# Fitting a nanobody to an F5/8 type C domain

A tryptophan on a loop, flanked by an arginine and a glycine, marks this site on an F5/8 type C domain-containing protein from Terriglobia. The sequence may be just one domain of that protein. All structures here are modelled, and every verdict on binding is a prediction computed from them, not a measurement.

Target: MAPLFLLPESVVRSNGASAASEVESGWRSAQLTLGITEIVEQESLDLVLEGSTDGTTWLHPPLAAFPQKFYAGTTALLFELPPDPPVRFLRVRWAVNRWGRGSLEPRFGIYVVLEPIA

Starting nanobody: QVQLVESGGGLVQAGGSLRLSCAASGRTSSLYAVGWFRQAPGKEREIVGAIDWKNGRTYYADSVRGRVTISRDYAQNTVYLQMNSLKPEDTAVYYCAAIEDPLKGNIDKPEDYDYWGQGTQVTVSS

Computed backbone of the complex, before any changes:
């Protein structure tokens, strides 16, 4: 399966989730890459990968979770799909907060790429 | 389950200082953040500030910035709100609250907090 952008580069300012991406069968392990291309100082991003069998009901716990992020840069992690139930859809879900300042909103430029391995 | 109990409220003259405490008990290791909120008579509940439970980063509302400090005693699972240079407009019931899941909510939104204390009254006389 070719690399898939679960989230094309976007600016996120509040909590949210990507659209569901249907994924091919035949792999169980993948690399998930989070790229943070821009930030405003003293903000946090928490981002997880969620799986679904039908694209509308999302399984718990998340398939993968990045450590909390504060800075620009690229981070990758490895994960495996559960053997049951069979995951057919993926999305990312995130929360953002701003620290140290008043009511100004967070601003992260991010992308997320899935690269199946085996 | 997390329980939060505030203490330290009372009557203080304008220009004075007061330290509020929020004792947390239960499954506190899973907390993401603790926030201090206040509600004056006839007004909506508003954020005063918050502290990230794990790393100690703080957030302060503009209306109190420079006059308050939030800190944590890790051994006692207690969060403090130190308030200085108090003004009559700081008169309110002060609440501590906690968020358990970082994916659930924003630290400045009261509706996103999972656990709440009963509140402690602070009255600032002129």
């Amino acid at each position: 399966m070719a690399p898939l952008f679960l989230l094309p580069e976007s600016v996120v300012r509040s909590n949210g989730a990507s659209a569901a991406s249907e994924v091919e069968s035949g792999w169980r392990s993948a690399q998930l890459t989070l790229g943070i291309t821009e930030i405003v100082e003293q903000e946090s991003l928490d981002l997880v990968l969620e799986g679904s069998t039908d694209g509308t009901t999302w399984l718990h716990p998340p398939l993968a979770a990045f450590p909390q992020k504060f800075y620009a840069g690229t981070t990758a992690l490895l994960f495996e799909l559960p053997p049951d139930p069979p995951v057919r859809f993926l999305r990312v879900r995130w929360a953002v907060n701003r620290w140290g300042r008043g009511s100004l909103e967070p601003r992260f430029g991010i992308y997320v790429v899935l690269e199946p391995i085996a | 389950q997390v329980q939060l109990v505030e203490s330290g409220g009372g009557l203080v003259q304008a220009g004075g200082s007061l330290r509020l405490s929020c004792a947390a008990s239960g499954r506190t290791s899973s907390l993401y953040a603790v926030g201090w909120f206040r509600q004056a008579p006839g007004k909506e509940r508003e954020i005063v500030g918050a502290i990230d439970w794990k790393n100690g980063r703080t957030y302060y509302a503009d209306s109190v910035r420079g006059r308050v400090t939030i800190s944590r005693d890790y051994a006692q699972n207690t969060v403090y709100l130190q308030m200085n240079s108090l003004k009559p407009e700081d008169t309110a019931v002060y609440y501590c609250a906690a968020i358990e899941d970082p994916l659930k909510g924003n630290i400045d939104k009261p509706e996103d907090y999972d656990y709440w204390g009963q509140g402690t009254q602070v009255t600032v006389s002129s």

Numbering runs sequentially along each chain, not by an antibody scheme. Swaps are always in the binder, and the residues they contact are the target's. Each candidate is built on the baseline, the best design so far.

## 1. Positions 33, 103 and 106

What follows from A to S at position 33, L to V at 103 and N to A at 106? Binder A33 has no steady contact. In CDR3, L103 rests against D46, V48, R93, W94 and A95, while N106 grazes N15, V96 and N97.

Prediction: The candidate badly underperforms in silico, with no reliable pose. Valine may be too short to span that strand surface.

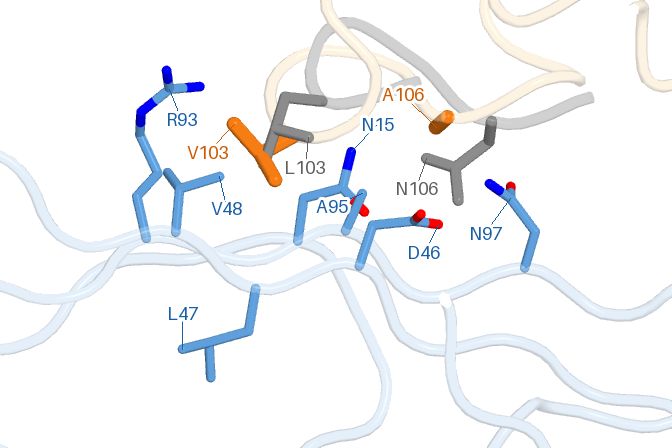
L to V at 103 and N to A at 106 near target D46, V48 and N97, with old side chains gray, new ones orange and target residues blue. Here and below, any dashes link polar atoms that lie close in one sampled model; the description keeps to bonds found in a majority of the models.

## 2. Positions 52 and 106

How do D to N at position 52 and N to V at 106 fare? Binder D52, in CDR2, leans on W99, and N106 makes only light contact.

Prediction: The pair is inferior by the score. The model settles on no clear pose, so contacts cannot explain why.

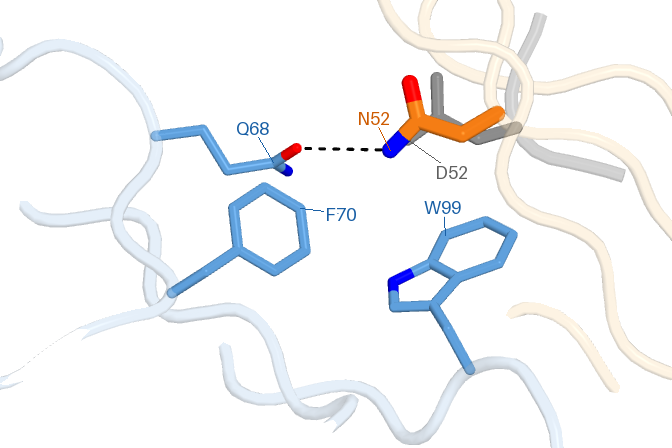
D to N at 52, with target Q68, F70 and W99.

## 3. Positions 52 and 104

What if D to N at position 52, beside W99, comes with K to R at 104, which has no lasting contact?

Prediction: This is a poorer predicted binder, with an uncertain pose. Suspicion falls on the shared swap at 52, but it is never tested alone.

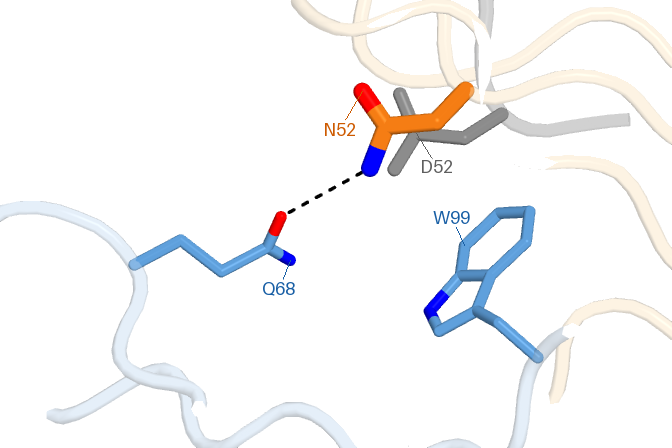
D to N at 52, with target Q68 and W99.

## 4. Positions 52, 55, 59 and 104

What about D to N at position 52, N to D at 55, Y to N at 59 and K to L at 104? Binder D52 touches W99, N55 hydrogen-bonds to Q68, Y59 lies against W99 and G102, and K104 has no steady partner.

Prediction: The candidate outperforms in silico and becomes the baseline. Binder N52 now bonds to Q68 and stays on W99, while D55 only brushes Q68 and F70. Binder N59 bonds to the R98 backbone, L104 grazes R93, and Y32 gains contacts with S44 and W99. Asparagine can both donate and accept hydrogen bonds, which may suit Q68, but given candidates 2 and 3, any benefit seems to depend on the accompanying swaps.

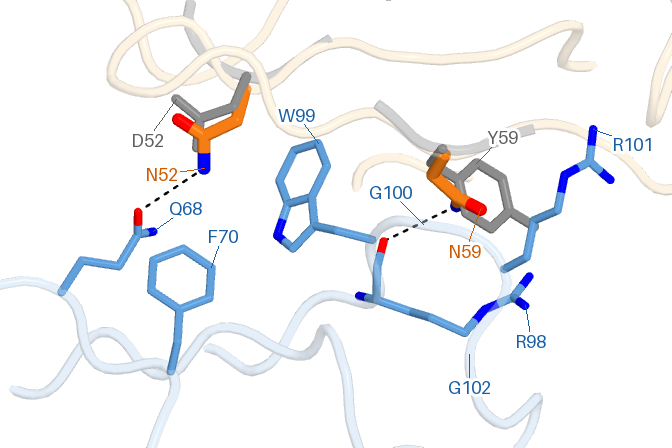
Y to N at 59 and D to N at 52, with target Q68, R98 and W99.

## 5. Positions 58 and 103

Where do T to L at position 58 and L to Y at 103 lead? Binder T58 pairs backbone to backbone with G100. Binder L103 covers its strand patch and bonds through its backbone to R93.

Prediction: The swaps are predicted to impair binding severely, leaving no dependable pose. A bulky ring may not fit where leucine does.

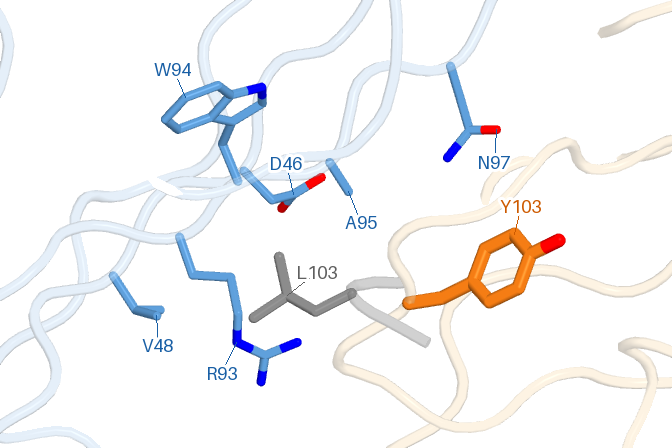
L to Y at 103, laid onto the baseline's pose, with target D46, V48 and W94.

## 6. Positions 57 and 107

What do R to V at position 57 and I to L at 107 do? Binder R57 hydrogen-bonds to Q42 and Y71 and lies against F70 and W99. Binder I107 touches N97 and W99, and its backbone bonds to N97.

Prediction: The result is far inferior by the score, and no firm pose emerges. Valine cannot make arginine's side-chain bonds, a plausible cost.

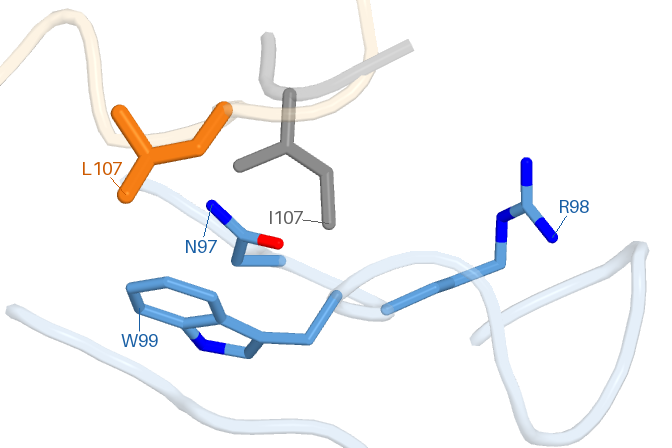
I to L at 107, with target N97, R98 and W99.

## 7. Positions 52, 55, 57 and 102

How does the site take N to K at position 52, D to T at 55, R to I at 57 and P to T at 102? Binder N52 and R57 bond to Q68, Q42 and Y71 between them, D55 grazes Q68 and F70, and P102 meets D46.

Prediction: The candidate is a much poorer predicted binder, without a trustworthy pose. Disturbing two hydrogen-bonding residues beside W99 may be responsible.

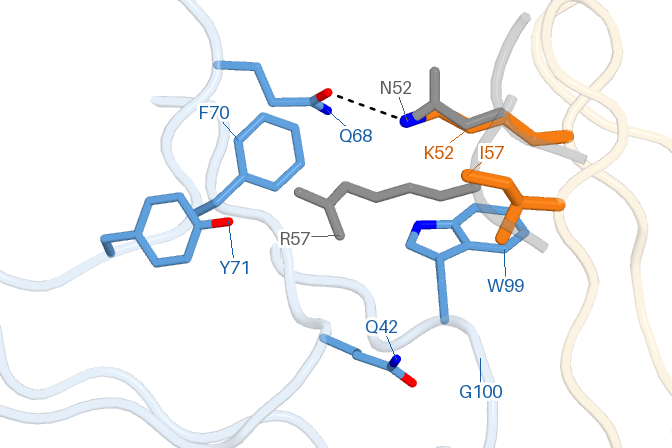
R to I at 57 and N to K at 52, with target Q42, Q68, Y71 and W99.

## 8. Positions 33, 51 and 103

What comes of A to V at position 33, I to V at 51 and L to T at 103? The first two skim W99, while binder L103 sits on its strand patch.

Prediction: The trio underperforms heavily in silico and cannot be placed with confidence. Threonine, shorter and more polar, probably covers the patch poorly.

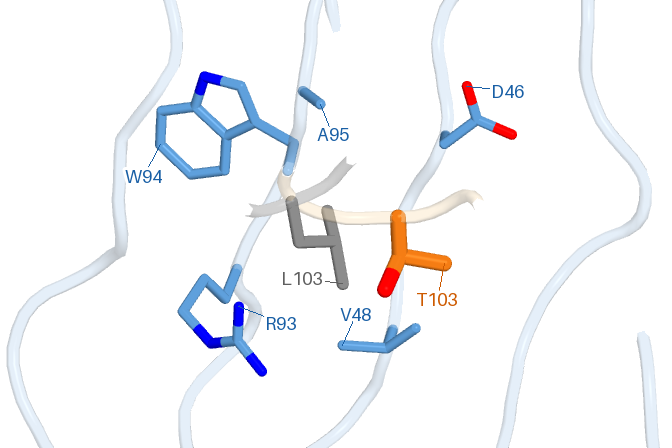
L to T at 103, with target D46, V48, R93 and W94.

## 9. Positions 51, 52, 57 and 107

What happens with I to V at position 51, N to G at 52, R to L at 57 and I to V at 107? All four touch W99, position 51 only faintly, and the other three also make hydrogen bonds.

Prediction: The set is predicted to impair binding. Both valines preserve the earlier contacts, and binder L57 still lies on F70 and W99. However, G52 and L57 lose the bonds to Q68, Q42 and Y71, suggesting that nonpolar contact alone is insufficient here.

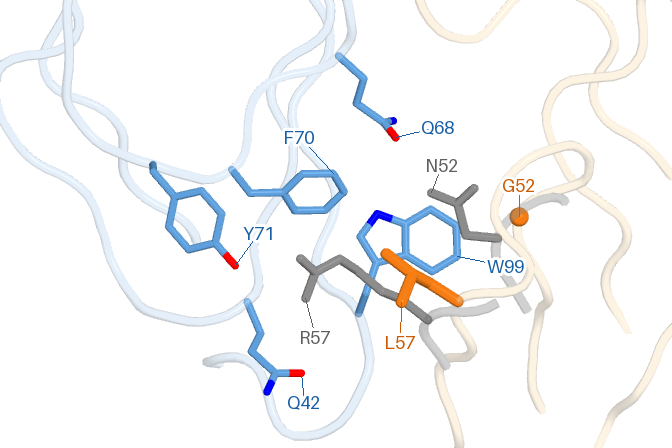
R to L at 57 and N to G at 52, with target Q42, Q68, Y71 and W99.

## 10. Positions 32, 33, 57 and 106

How about Y to R at position 32, A to D at 33, R to K at 57 and N to Q at 106? Binder Y32, in CDR1, bonds to S44, Q68 and N97. Like R57, it rests on W99. Binder A33 brushes W99, and N106 brushes N97.

Prediction: By the score, this candidate is greatly inferior, and its pose is unresolved. Two new charges beside the tryptophan may be hard to bury.

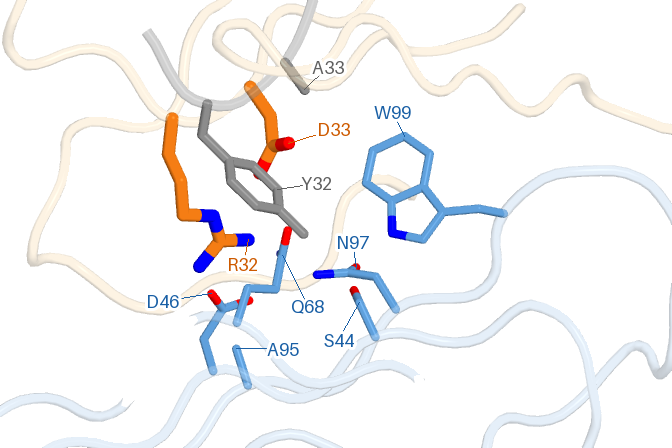
Y to R at 32 and A to D at 33, with target S44, Q68, N97 and W99.

## 11. Positions 57, 58 and 105

What is the effect of R to Y at position 57, T to R at 58 and G to L at 105? Binder R57 bonds to Q42 and Y71, T58 pairs with G100, and G105 skims N15 and N97.

Prediction: Modelled binding suffers badly, and no convincing pose forms. Tyrosine may miss arginine's partners, or leucine may crowd CDR3.

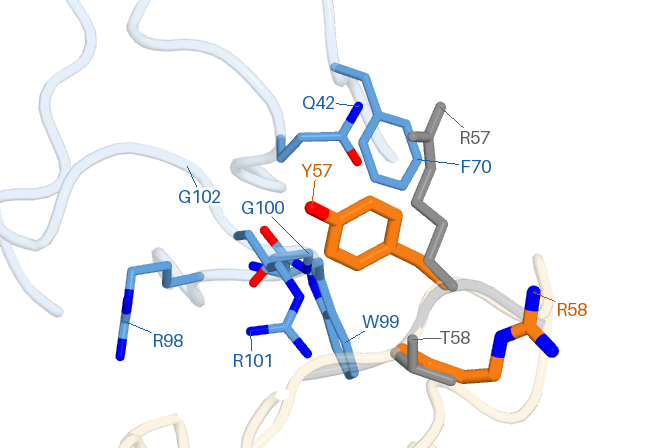
R to Y at 57 and T to R at 58, laid onto the baseline's pose, with target Q42, F70, W99 and G100.

## 12. Positions 32, 58 and 59

How do Y to N at position 32, T to N at 58 and N to T at 59 compare? Binder Y32 touches S44, Q68, N97 and W99, T58 pairs with G100, and N59 bonds to the R98 backbone.

Prediction: The candidate is superior by the score and is carried forward. Binder N32 keeps only the Q68 bond, N58 retains the backbone pairing, and T59 rests on W99. CDR3 shifts too: P102 leaves D46, P102 and L104 replace L103 on V48, and the G105 backbone bonds to N97. The smaller residue at 32 may let this loop settle differently.

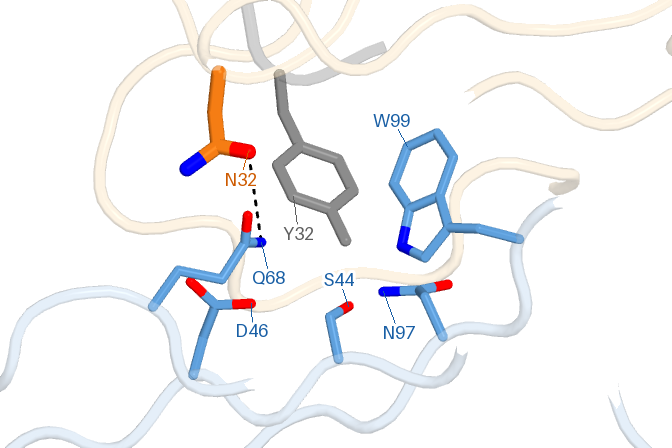
Y to N at 32, with target S44, Q68, N97 and W99.

## 13. Positions 58 and 59

What if N to T at position 58 and T to Y at 59 restore the starting residues? Binder N58 pairs with G100, and T59 touches W99.

Prediction: The reversal is predicted to improve binding, making this the baseline. The G100 pairing persists, and binder Y59 only grazes R98, W99 and G100. Binder N106 gains bonds to N97 and the V96 backbone, which may outweigh D101 approaching the target's like-charged D46. Local contacts do not explain the gain.

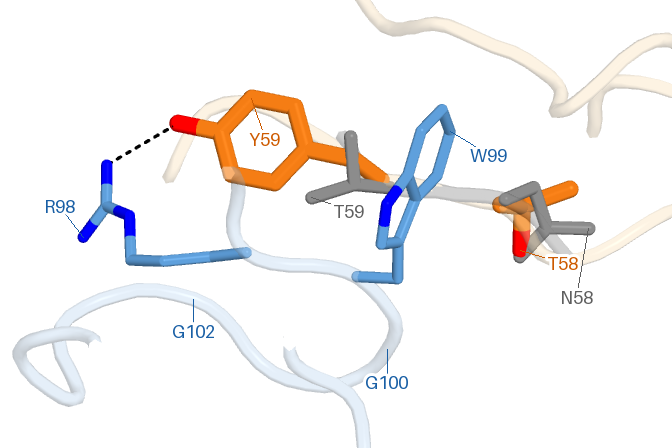
T to Y at 59 and N to T at 58, with target R98, W99 and G100.

## 14. Positions 57 and 59

What results from R to Q at position 57 and Y to E at 59? Binder R57 reaches Q42, F70, Y71 and W99, while Y59 sits lightly along R98 to G100.

Prediction: The pair falls far below the baseline in silico, with no credible pose. Glutamine can hydrogen-bond, but may lack the necessary reach or charge.

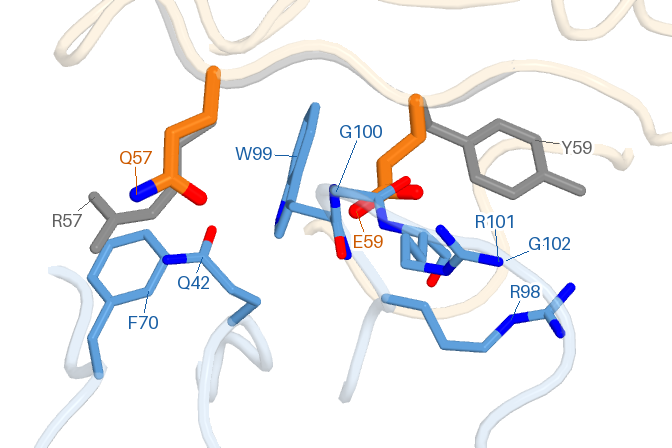
R to Q at 57 and Y to E at 59, laid onto the baseline's pose, with target Q42, F70, R98 and W99.

## 15. Positions 58, 59 and 103

How do T to H at position 58, Y to L at 59 and L to Q at 103 perform? Binder T58 pairs with G100, and Y59 makes light contact. Binder L103 now merely brushes D46, Q68, A95, N97 and W99.

Prediction: This is a poorer predicted binder. The swapped positions keep similar contacts, but binder N32 loses its bond to Q68, and N106 its bond to V96. The cost may therefore be indirect.

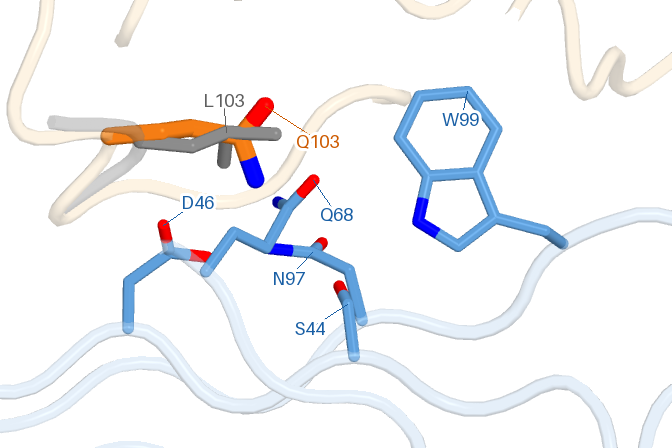
L to Q at 103, with target S44, D46, Q68, N97 and W99.

## 16. Positions 57 and 104

What do R to K at position 57 and L to A at 104 bring? Binder R57 holds its usual partners, and L104 now lies against D46, V48 and W94.

Prediction: The swaps are expected to impair binding sharply, and the pose becomes uncertain. Lysine keeps the charge but lacks arginine's flat, multiply bonding tip, while alanine offers little nonpolar surface. Either could matter.

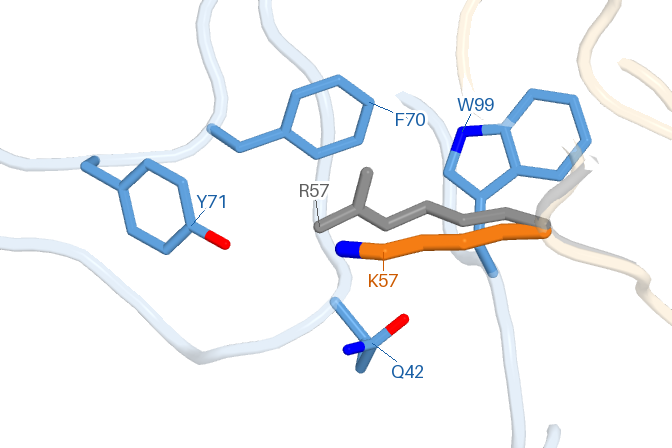
R to K at 57, laid onto the baseline's pose, with target Q42, F70, Y71 and W99.

## The resulting design

Candidate 13 is the best overall, a far better predicted binder than the start, with a confidently modelled interface. It carries Y to N at position 32, D to N at 52, N to D at 55 and K to L at 104.

Final nanobody: QVQLVESGGGLVQAGGSLRLSCAASGRTSSLNAVGWFRQAPGKEREIVGAINWKDGRTYYADSVRGRVTISRDYAQNTVYLQMNSLKPEDTAVYYCAAIEDPLLGNIDKPEDYDYWGQGTQVTVSS

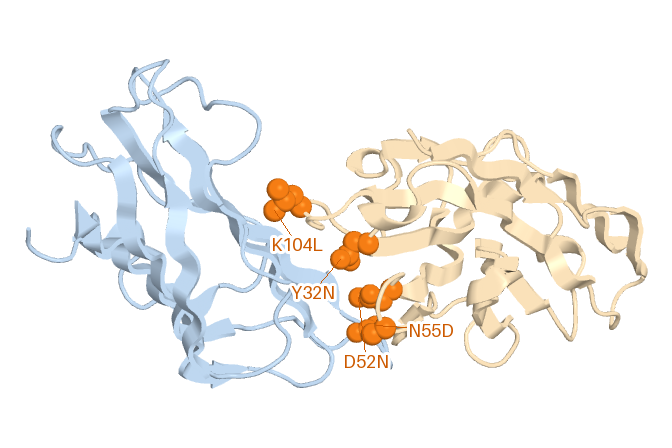
The final complex, with the target pale blue, the binder pale orange and side chains that differ from the start as orange spheres.

## What this target wants

The predictions favor surrounding target W99 with binder N52, R57 and I107 while satisfying the polar groups nearby. Arginine suits position 57, where it lies on F70 and bonds to Q42 and Y71. Asparagines at 32 and 52 bond to Q68. Position 58 pairs with G100 through its backbone, a bond that survives with several side chains.

In CDR3, the models favor nonpolar contact from P102 and L104 on V48, with L104 also reaching D46 and W94. Binder G105, N106 and I107 all hydrogen-bond to target N97, and the N106 amide has N15 and the V96 backbone within reach as well.

The predictions argue against replacing binder R57 or L103, since every candidate that does so underperforms, and against shrinking L104 or adding charges at 32 and 33. No swap is tested alone, so these preferences remain inferences from combinations.